This site on bacterial cyclic pyranopterin monophosphate synthase posed a problem of mixed chemistry. Its exposed β-strands and adjoining loop interleave small nonpolar patches with acids, histidines, serines and lysine, so a binder had to cover the carbon without leaving polar groups buried and unpartnered. All structures here were computer models, and the binding outcomes were predicted from them rather than measured.

Target sequence: MSKLSHFDQDGQAHMVSVSDKADSHRKAIAGGTIHMLPDTLALIQQGNSKKGDVLGVARIAAIQAAKRCADLIPLCHPIALSHVSVDFAMDTKLNCIHCSVTVECTGKTGVEMEALTATSVALLTIYDMCKAVDRGMTISDIGLQEKLGGKSGHWKAKK

Starting nanobody: QVQLVESGGGLAKPGGSLRLSCVATGTLGMILAMGWYRQAPGKDRELVAEITSGGRTTYADSVKGRFTISRDDAKNAVYLQMSDLKSEDTAVYYCNIRDLEIIYDKLALYDYWGQGTRVTVSS

The nanobody began with its CDR3 across the strands, while CDR1 and several polar side chains met the target loop carrying Lys93 and Leu94. Each variant was made from the incumbent, the best design so far, and compared with it. All replacements were in the binder.

## Variant 1: Leu109Asn

Leu109 in CDR3 rested against target Ala89, Asp91 and His98. Asparagine brought a large predicted loss, with no reliable binding orientation. The two side chains are similar in size, so polarity was the likely problem.

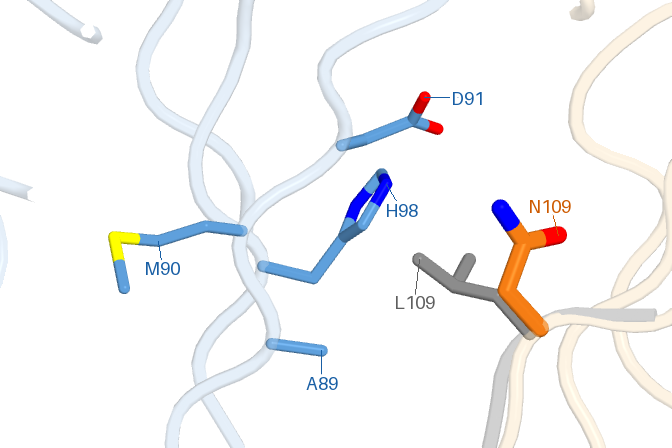
Leu109Asn overlaid on the earlier pose near target Ala89, Asp91 and His98, with the old side chain gray, the new one orange and target residues blue. Throughout, dashed lines are the polar contacts of just the one model drawn; the text follows the consensus of the predictions, so the two can differ.

## Variant 2: Leu100Val

Leu100, also in CDR3, leaned on target His98. The calculation strongly disfavored valine and could not place the binder confidently. A shorter, β-branched side chain may have missed the histidine ring or altered the loop.

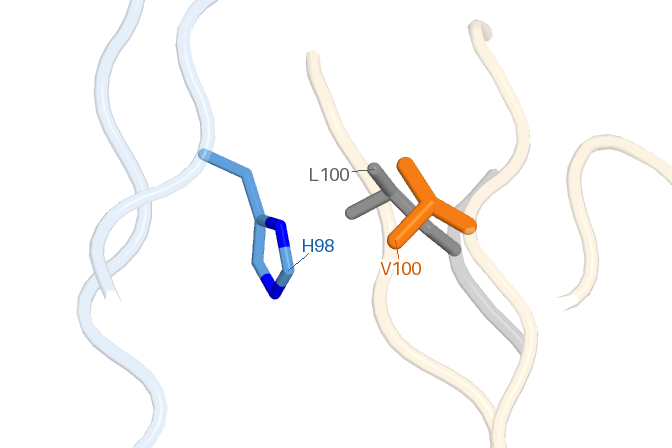
Leu100Val beside target His98.

## Variant 3: Glu50Asp

Glu50 in CDR2 formed a salt bridge with target Lys93. Aspartate left the prediction essentially unchanged, and the incumbent stayed. The shorter acid made no steady target contact, suggesting that this bridge was dispensable, perhaps because the lysine had other partners.

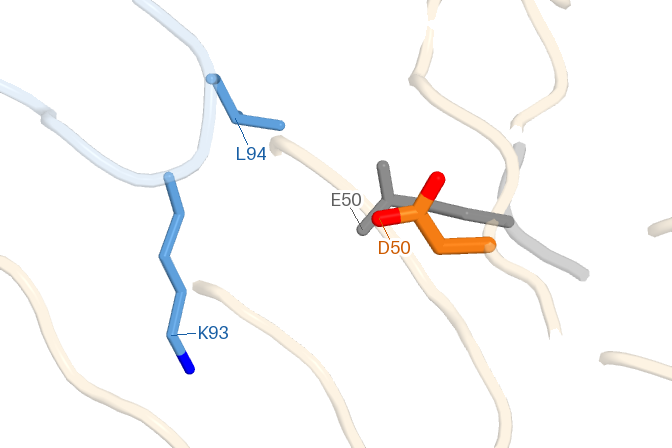
Glu50Asp with target Lys93 and Leu94.

## Variant 4: Arg98Leu

Arg98 in CDR3 paired with the charge of target Asp91 and lay against Lys93 and Leu94. With leucine, the modelled interface deteriorated sharply and no dependable pose emerged. Nonpolar bulk apparently could not substitute for arginine's charge and reach.

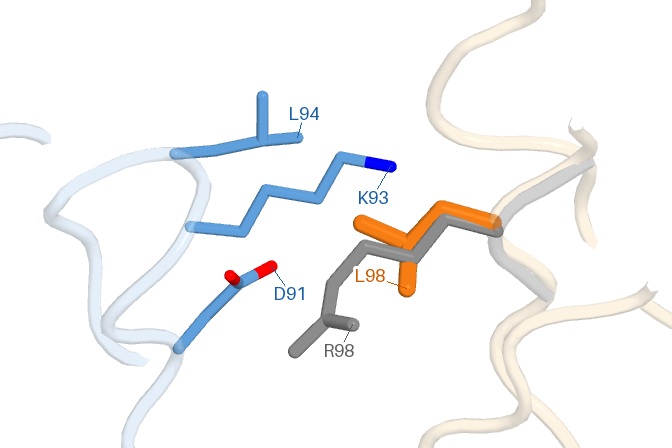
Arg98Leu near target Asp91, Lys93 and Leu94.

## Variant 5: Leu28Tyr + Met30Arg + Leu32Pro

In CDR1, Leu28 contacted target Lys159, Met30 grazed target Gln145, and Leu32 covered target Leu94 and His98. Replacing all three gave a large predicted loss and an uncertain complex. Proline could have distorted the loop, but no single replacement could be blamed.

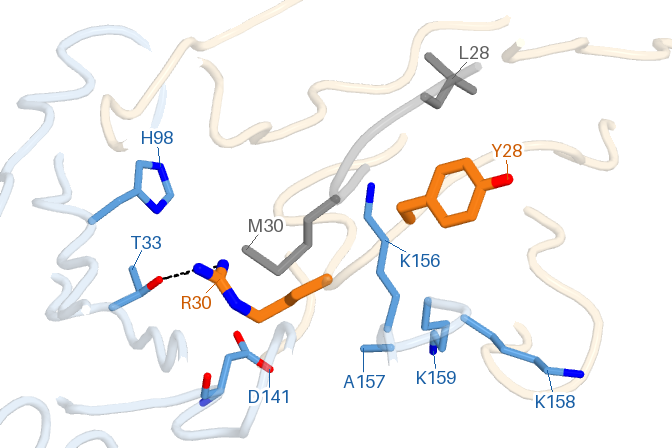
Leu28Tyr and Met30Arg with target residues including His98, Asp141 and Lys159.

## Variant 6: Leu107Phe

Leu107 in CDR3 nestled against target Phe88, Ala89, His98, Cys99 and Ser100, while its backbone hydrogen-bonded to target Asp87. Phenylalanine was heavily disfavored by the calculation. No trustworthy pose remained, possibly because the larger, flat ring fitted poorly between these strands.

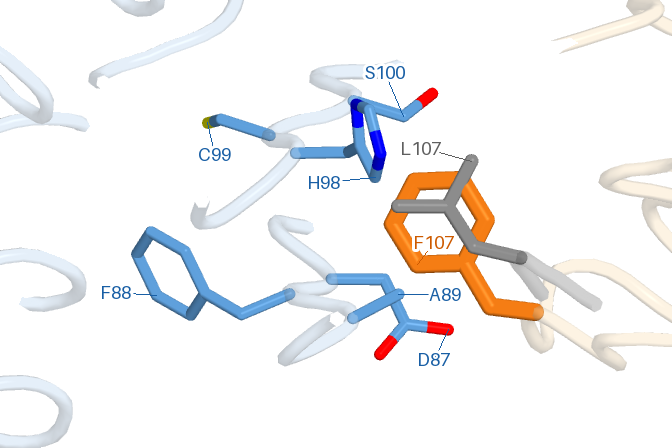
Leu107Phe against target residues Asp87 to Ala89 and His98 to Ser100.

## Variant 7: Ile102Leu

Ile102 in CDR3 only brushed target Ile29, Ser100 and Gln145. Leucine produced a predicted gain and was carried forward. It settled against target Ile29, although binder Asp105 lost its salt bridge to target Lys27. Moving the branch point outward probably let the two hydrocarbon side chains meet more closely.

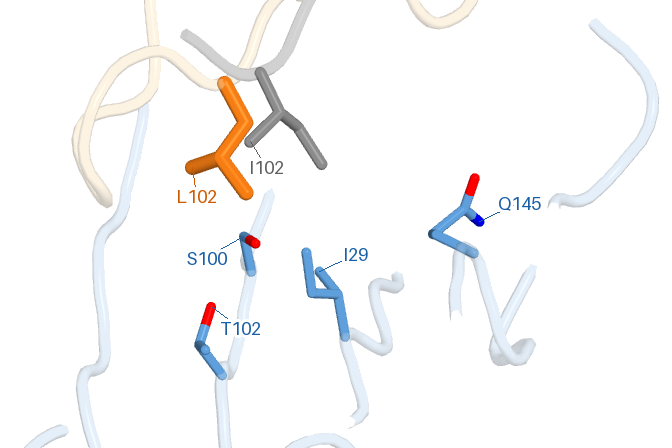
Ile102Leu among target Ile29, Ser100, Thr102 and Gln145.

## Variant 8: Asp105Glu

Asp105 in CDR3 now made only glancing contact with target His83, Ser85, Asp87 and Thr102. The modelled interface improved with glutamate, making this the incumbent. Glu105 lay against target His83 and Ser85 and hydrogen-bonded to both. The extra methylene seemingly supplied useful reach, outweighing a close approach to the like charge of target Glu104 and the loss of packing between binder Leu107 and target Asp87.

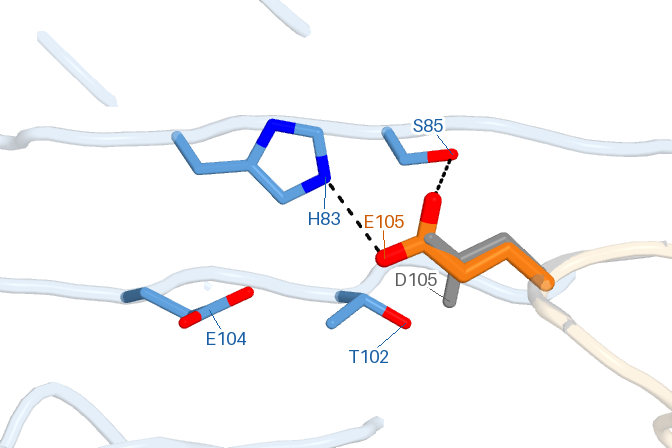
Asp105Glu with target His83, Ser85, Thr102 and Glu104.

## Variant 9: Ala33Leu + Lys106Arg + Ala108Arg

Ala33 in CDR1 lightly touched target Leu94. In CDR3, Lys106 skimmed target Asp87 and Ala108 had no consistent partner. The calculation favored the combination, and all three replacements were kept.

Leu33 packed against target Lys93 and Leu94, while neither arginine added contacts. Binder Tyr37 and Asn96 lost their hydrogen bonds to that lysine. Better nonpolar coverage of the loop was a plausible explanation, but Ala33Leu was never tested alone.

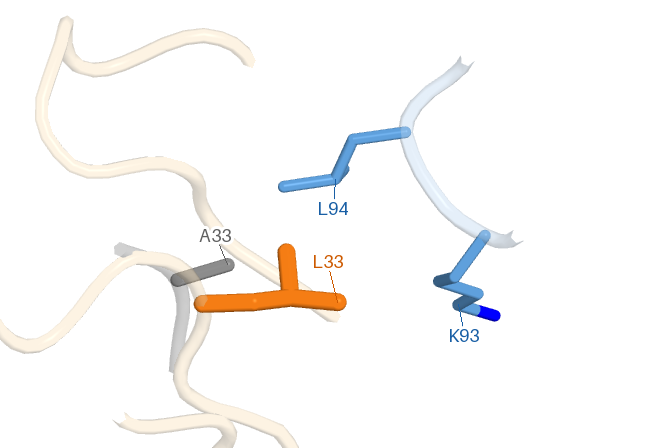
Ala33Leu beside target Lys93 and Leu94.

## Variant 10: Leu28Ile + Leu33Tyr + Arg106Tyr

Binder Leu33 sat on target Lys93 and Leu94, while Leu28 and Arg106 just reached target Lys159 and Asp87, respectively. The three replacements together caused a large predicted loss.

Tyr33 retained the packing and added a hydrogen bond to target Lys93, and the other two positions stayed marginal. Binder Arg98 shifted its packing from target Lys93 to Asp91. These contacts did not explain so large a decline, a reminder that an extra hydrogen bond does not guarantee a gain.

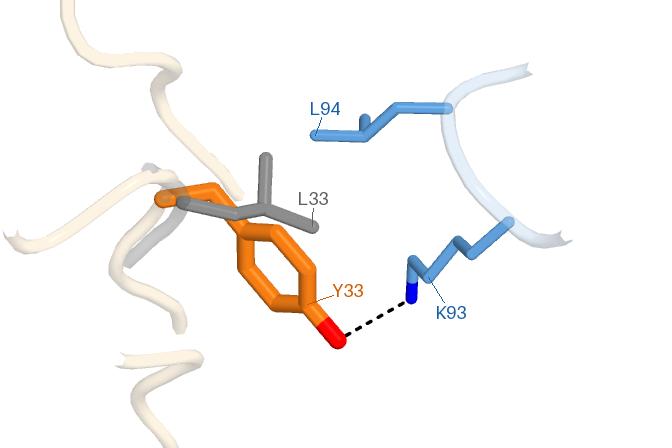
Leu33Tyr with target Lys93 and Leu94.

## Variant 11: Arg106His

Arg106 had only a slight contact with target Asp87. Histidine made no appreciable difference to the calculation, so arginine stayed. The contact remained faint, suggesting that a full positive charge mattered little here.

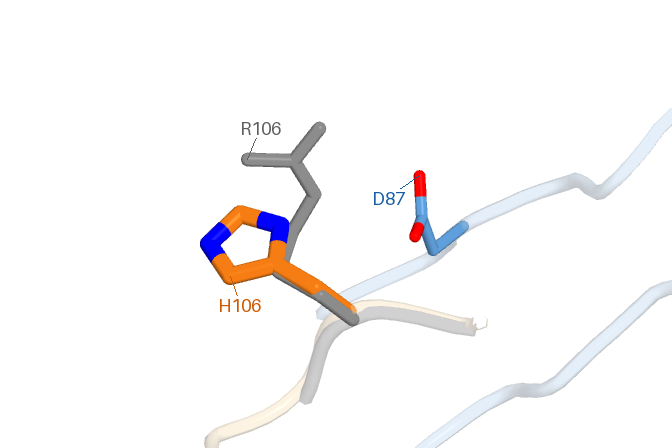
Arg106His near target Asp87.

## Variant 12: Leu107Gly

Leu107 still spanned the target strands bearing Ala89 and His98. The modelled interface deteriorated severely with glycine, leaving no credible pose. Removing the side chain presumably sacrificed the packing and loosened CDR3.

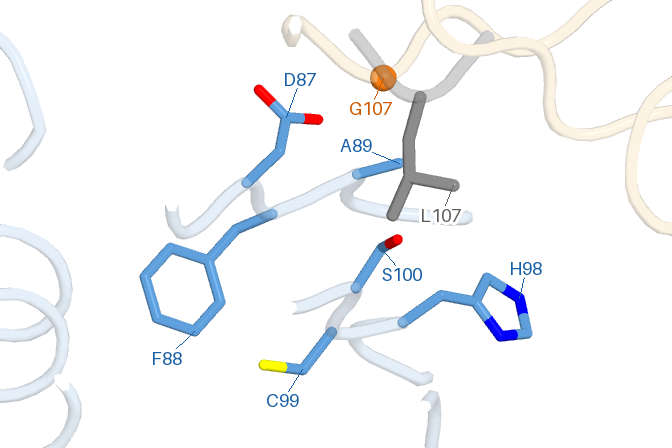
Leu107Gly facing target Asp87 to Ala89 and His98 to Ser100.

## Variant 13: Gly29Phe + Ile31Gln + Leu107Ala

In CDR1, Gly29 grazed target Lys159 and Ile31 had no stable contact, while Leu107 occupied its patch between the strands. This combination was strongly disfavored by the calculation, and its orientation was unresolved. Trimming Leu107 was a likely cause given the glycine result, though the CDR1 replacements may have contributed.

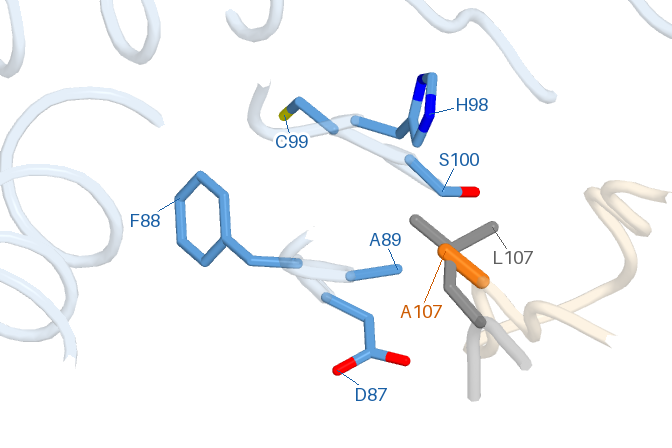
Leu107Ala with target Asp87 to Ala89 and His98 to Ser100.

## Variant 14: Leu32Asp

Leu32 in CDR1 lay over target Leu94 and His98. Aspartate gave a predicted loss. It gave up that packing and approached target Asp91, probably adding charge repulsion. Binder Arg98 and Leu109 also lost packing against target Lys93 and Ala89, respectively, although Leu107 regained it with target Asp87.

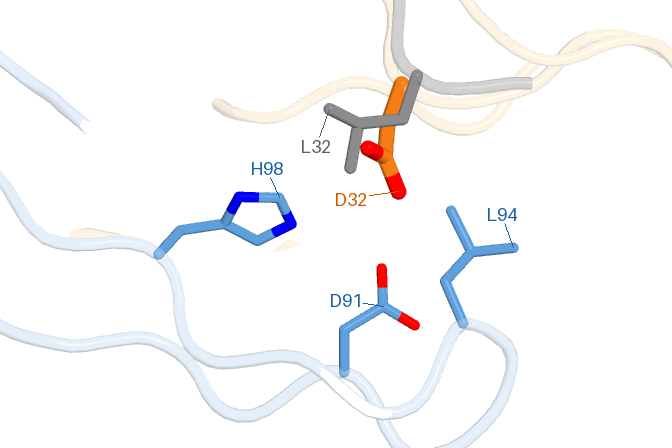
Leu32Asp near target Asp91, Leu94 and His98.

## Variant 15: Leu100Gly

Leu100 still rested on target His98. The calculation disfavored glycine, which held no steady contact. Packing shifted around it: binder Ile31, Leu107 and Leu109 picked up target Lys159, Asp87 and His98, respectively, while Leu32 lost target Leu94 and Leu107 lost target Phe88.

As with valine, leucine's reach to the histidine seemed to matter. Glycine's loss was milder, but the two were tested on different incumbents.

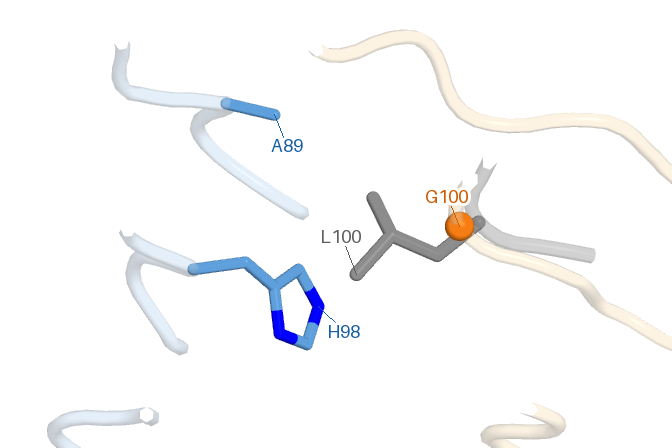
Leu100Gly beside target Ala89 and His98.

## Variant 16: Leu107Thr

Leu107 contacted target Phe88, Ala89 and His98 through Ser100. A large predicted loss followed its replacement with threonine, and the binder had no well-defined placement. This short, partly polar side chain probably covered too little of the patch.

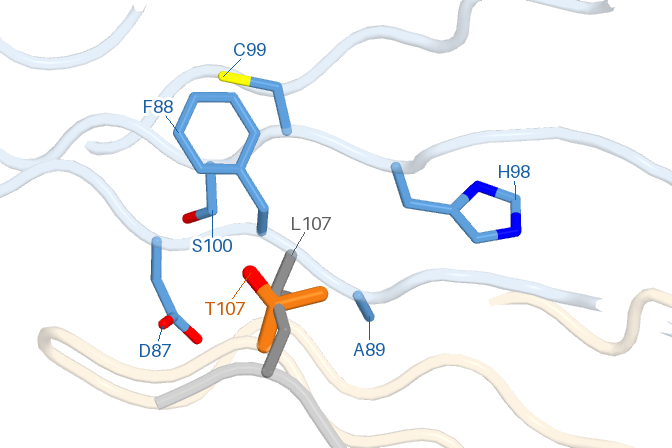
Leu107Thr against target Asp87 to Ala89 and His98 to Ser100.

## Variant 17: Leu107Asp

Besides its side-chain packing, Leu107 had a backbone hydrogen bond to target Asp87. With aspartate, the modelled interface deteriorated greatly and the geometry became unreliable. Burying a carboxylate near another acid would likely have been costly.

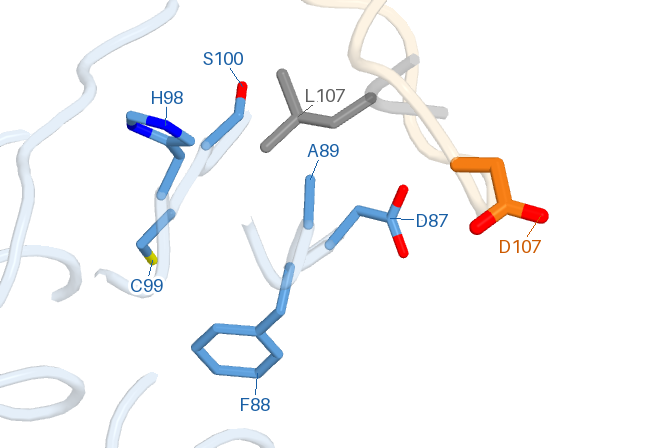
Leu107Asp overlaid on the earlier pose, with target Asp87 to Ala89 and His98 to Ser100.

## Variant 18: Leu107Arg

Leu107 filled the space by target Ala89 and His98, next to acidic Asp87. Arginine was strongly disfavored by the calculation, with no convincing pose. Any attraction to the acid apparently failed to make up for losing a compact nonpolar fit.

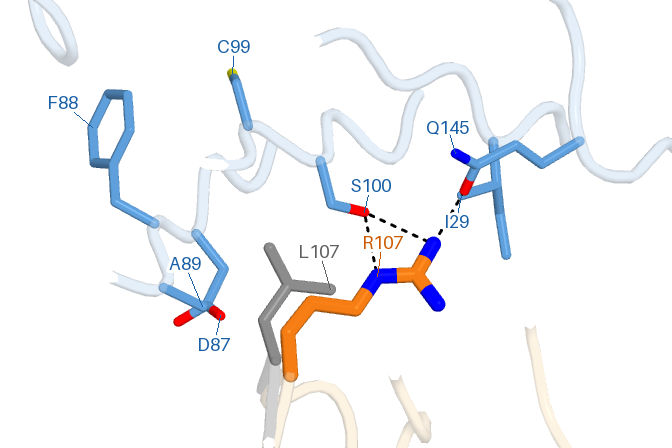
Leu107Arg among target residues including Ile29, Asp87, Ala89, Ser100 and Gln145.

## What the predictions favored

The best design was variant 9, carrying Ala33Leu + Ile102Leu + Asp105Glu + Lys106Arg + Ala108Arg. It showed a large predicted gain over the start and a confidently modelled interface.

Final sequence: QVQLVESGGGLAKPGGSLRLSCVATGTLGMILLMGWYRQAPGKDRELVAEITSGGRTTYADSVKGRFTISRDDAKNAVYLQMSDLKSEDTAVYYCNIRDLELIYERLRLYDYWGQGTRVTVSS

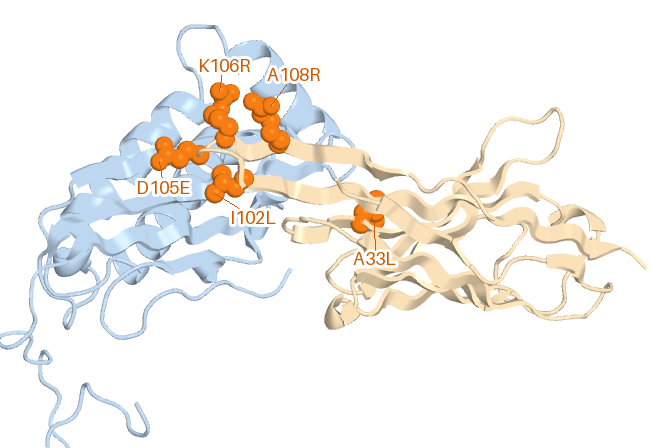
The whole final complex, with the target pale blue, the binder pale orange and side chains that differ from the start as orange spheres.

The predictions favored a cluster of binder leucines flanked by long polar side chains. Leu107 lay across the strands, and every alternative tried there, whether smaller, aromatic, polar or charged, was strongly disfavored. Leu100 covered target His98, Leu109 met target Ala89 and Asp91, and Leu102 reached target Ile29. Binder Leu32 and Leu33 extended this coverage onto the loop around target Leu94.

Among polar residues, the calculation preferred Arg98 opposite target Asp91 and a glutamate at 105, long enough to hydrogen-bond with target His83 and Ser85. Binder positions 50 and 106 tolerated the single replacements tested. The changes to avoid, on these predictions, were shortening Leu100, reshaping Leu107, making position 109 polar, removing the charge and reach of Arg98, or placing an acid at 32 beside target Asp91.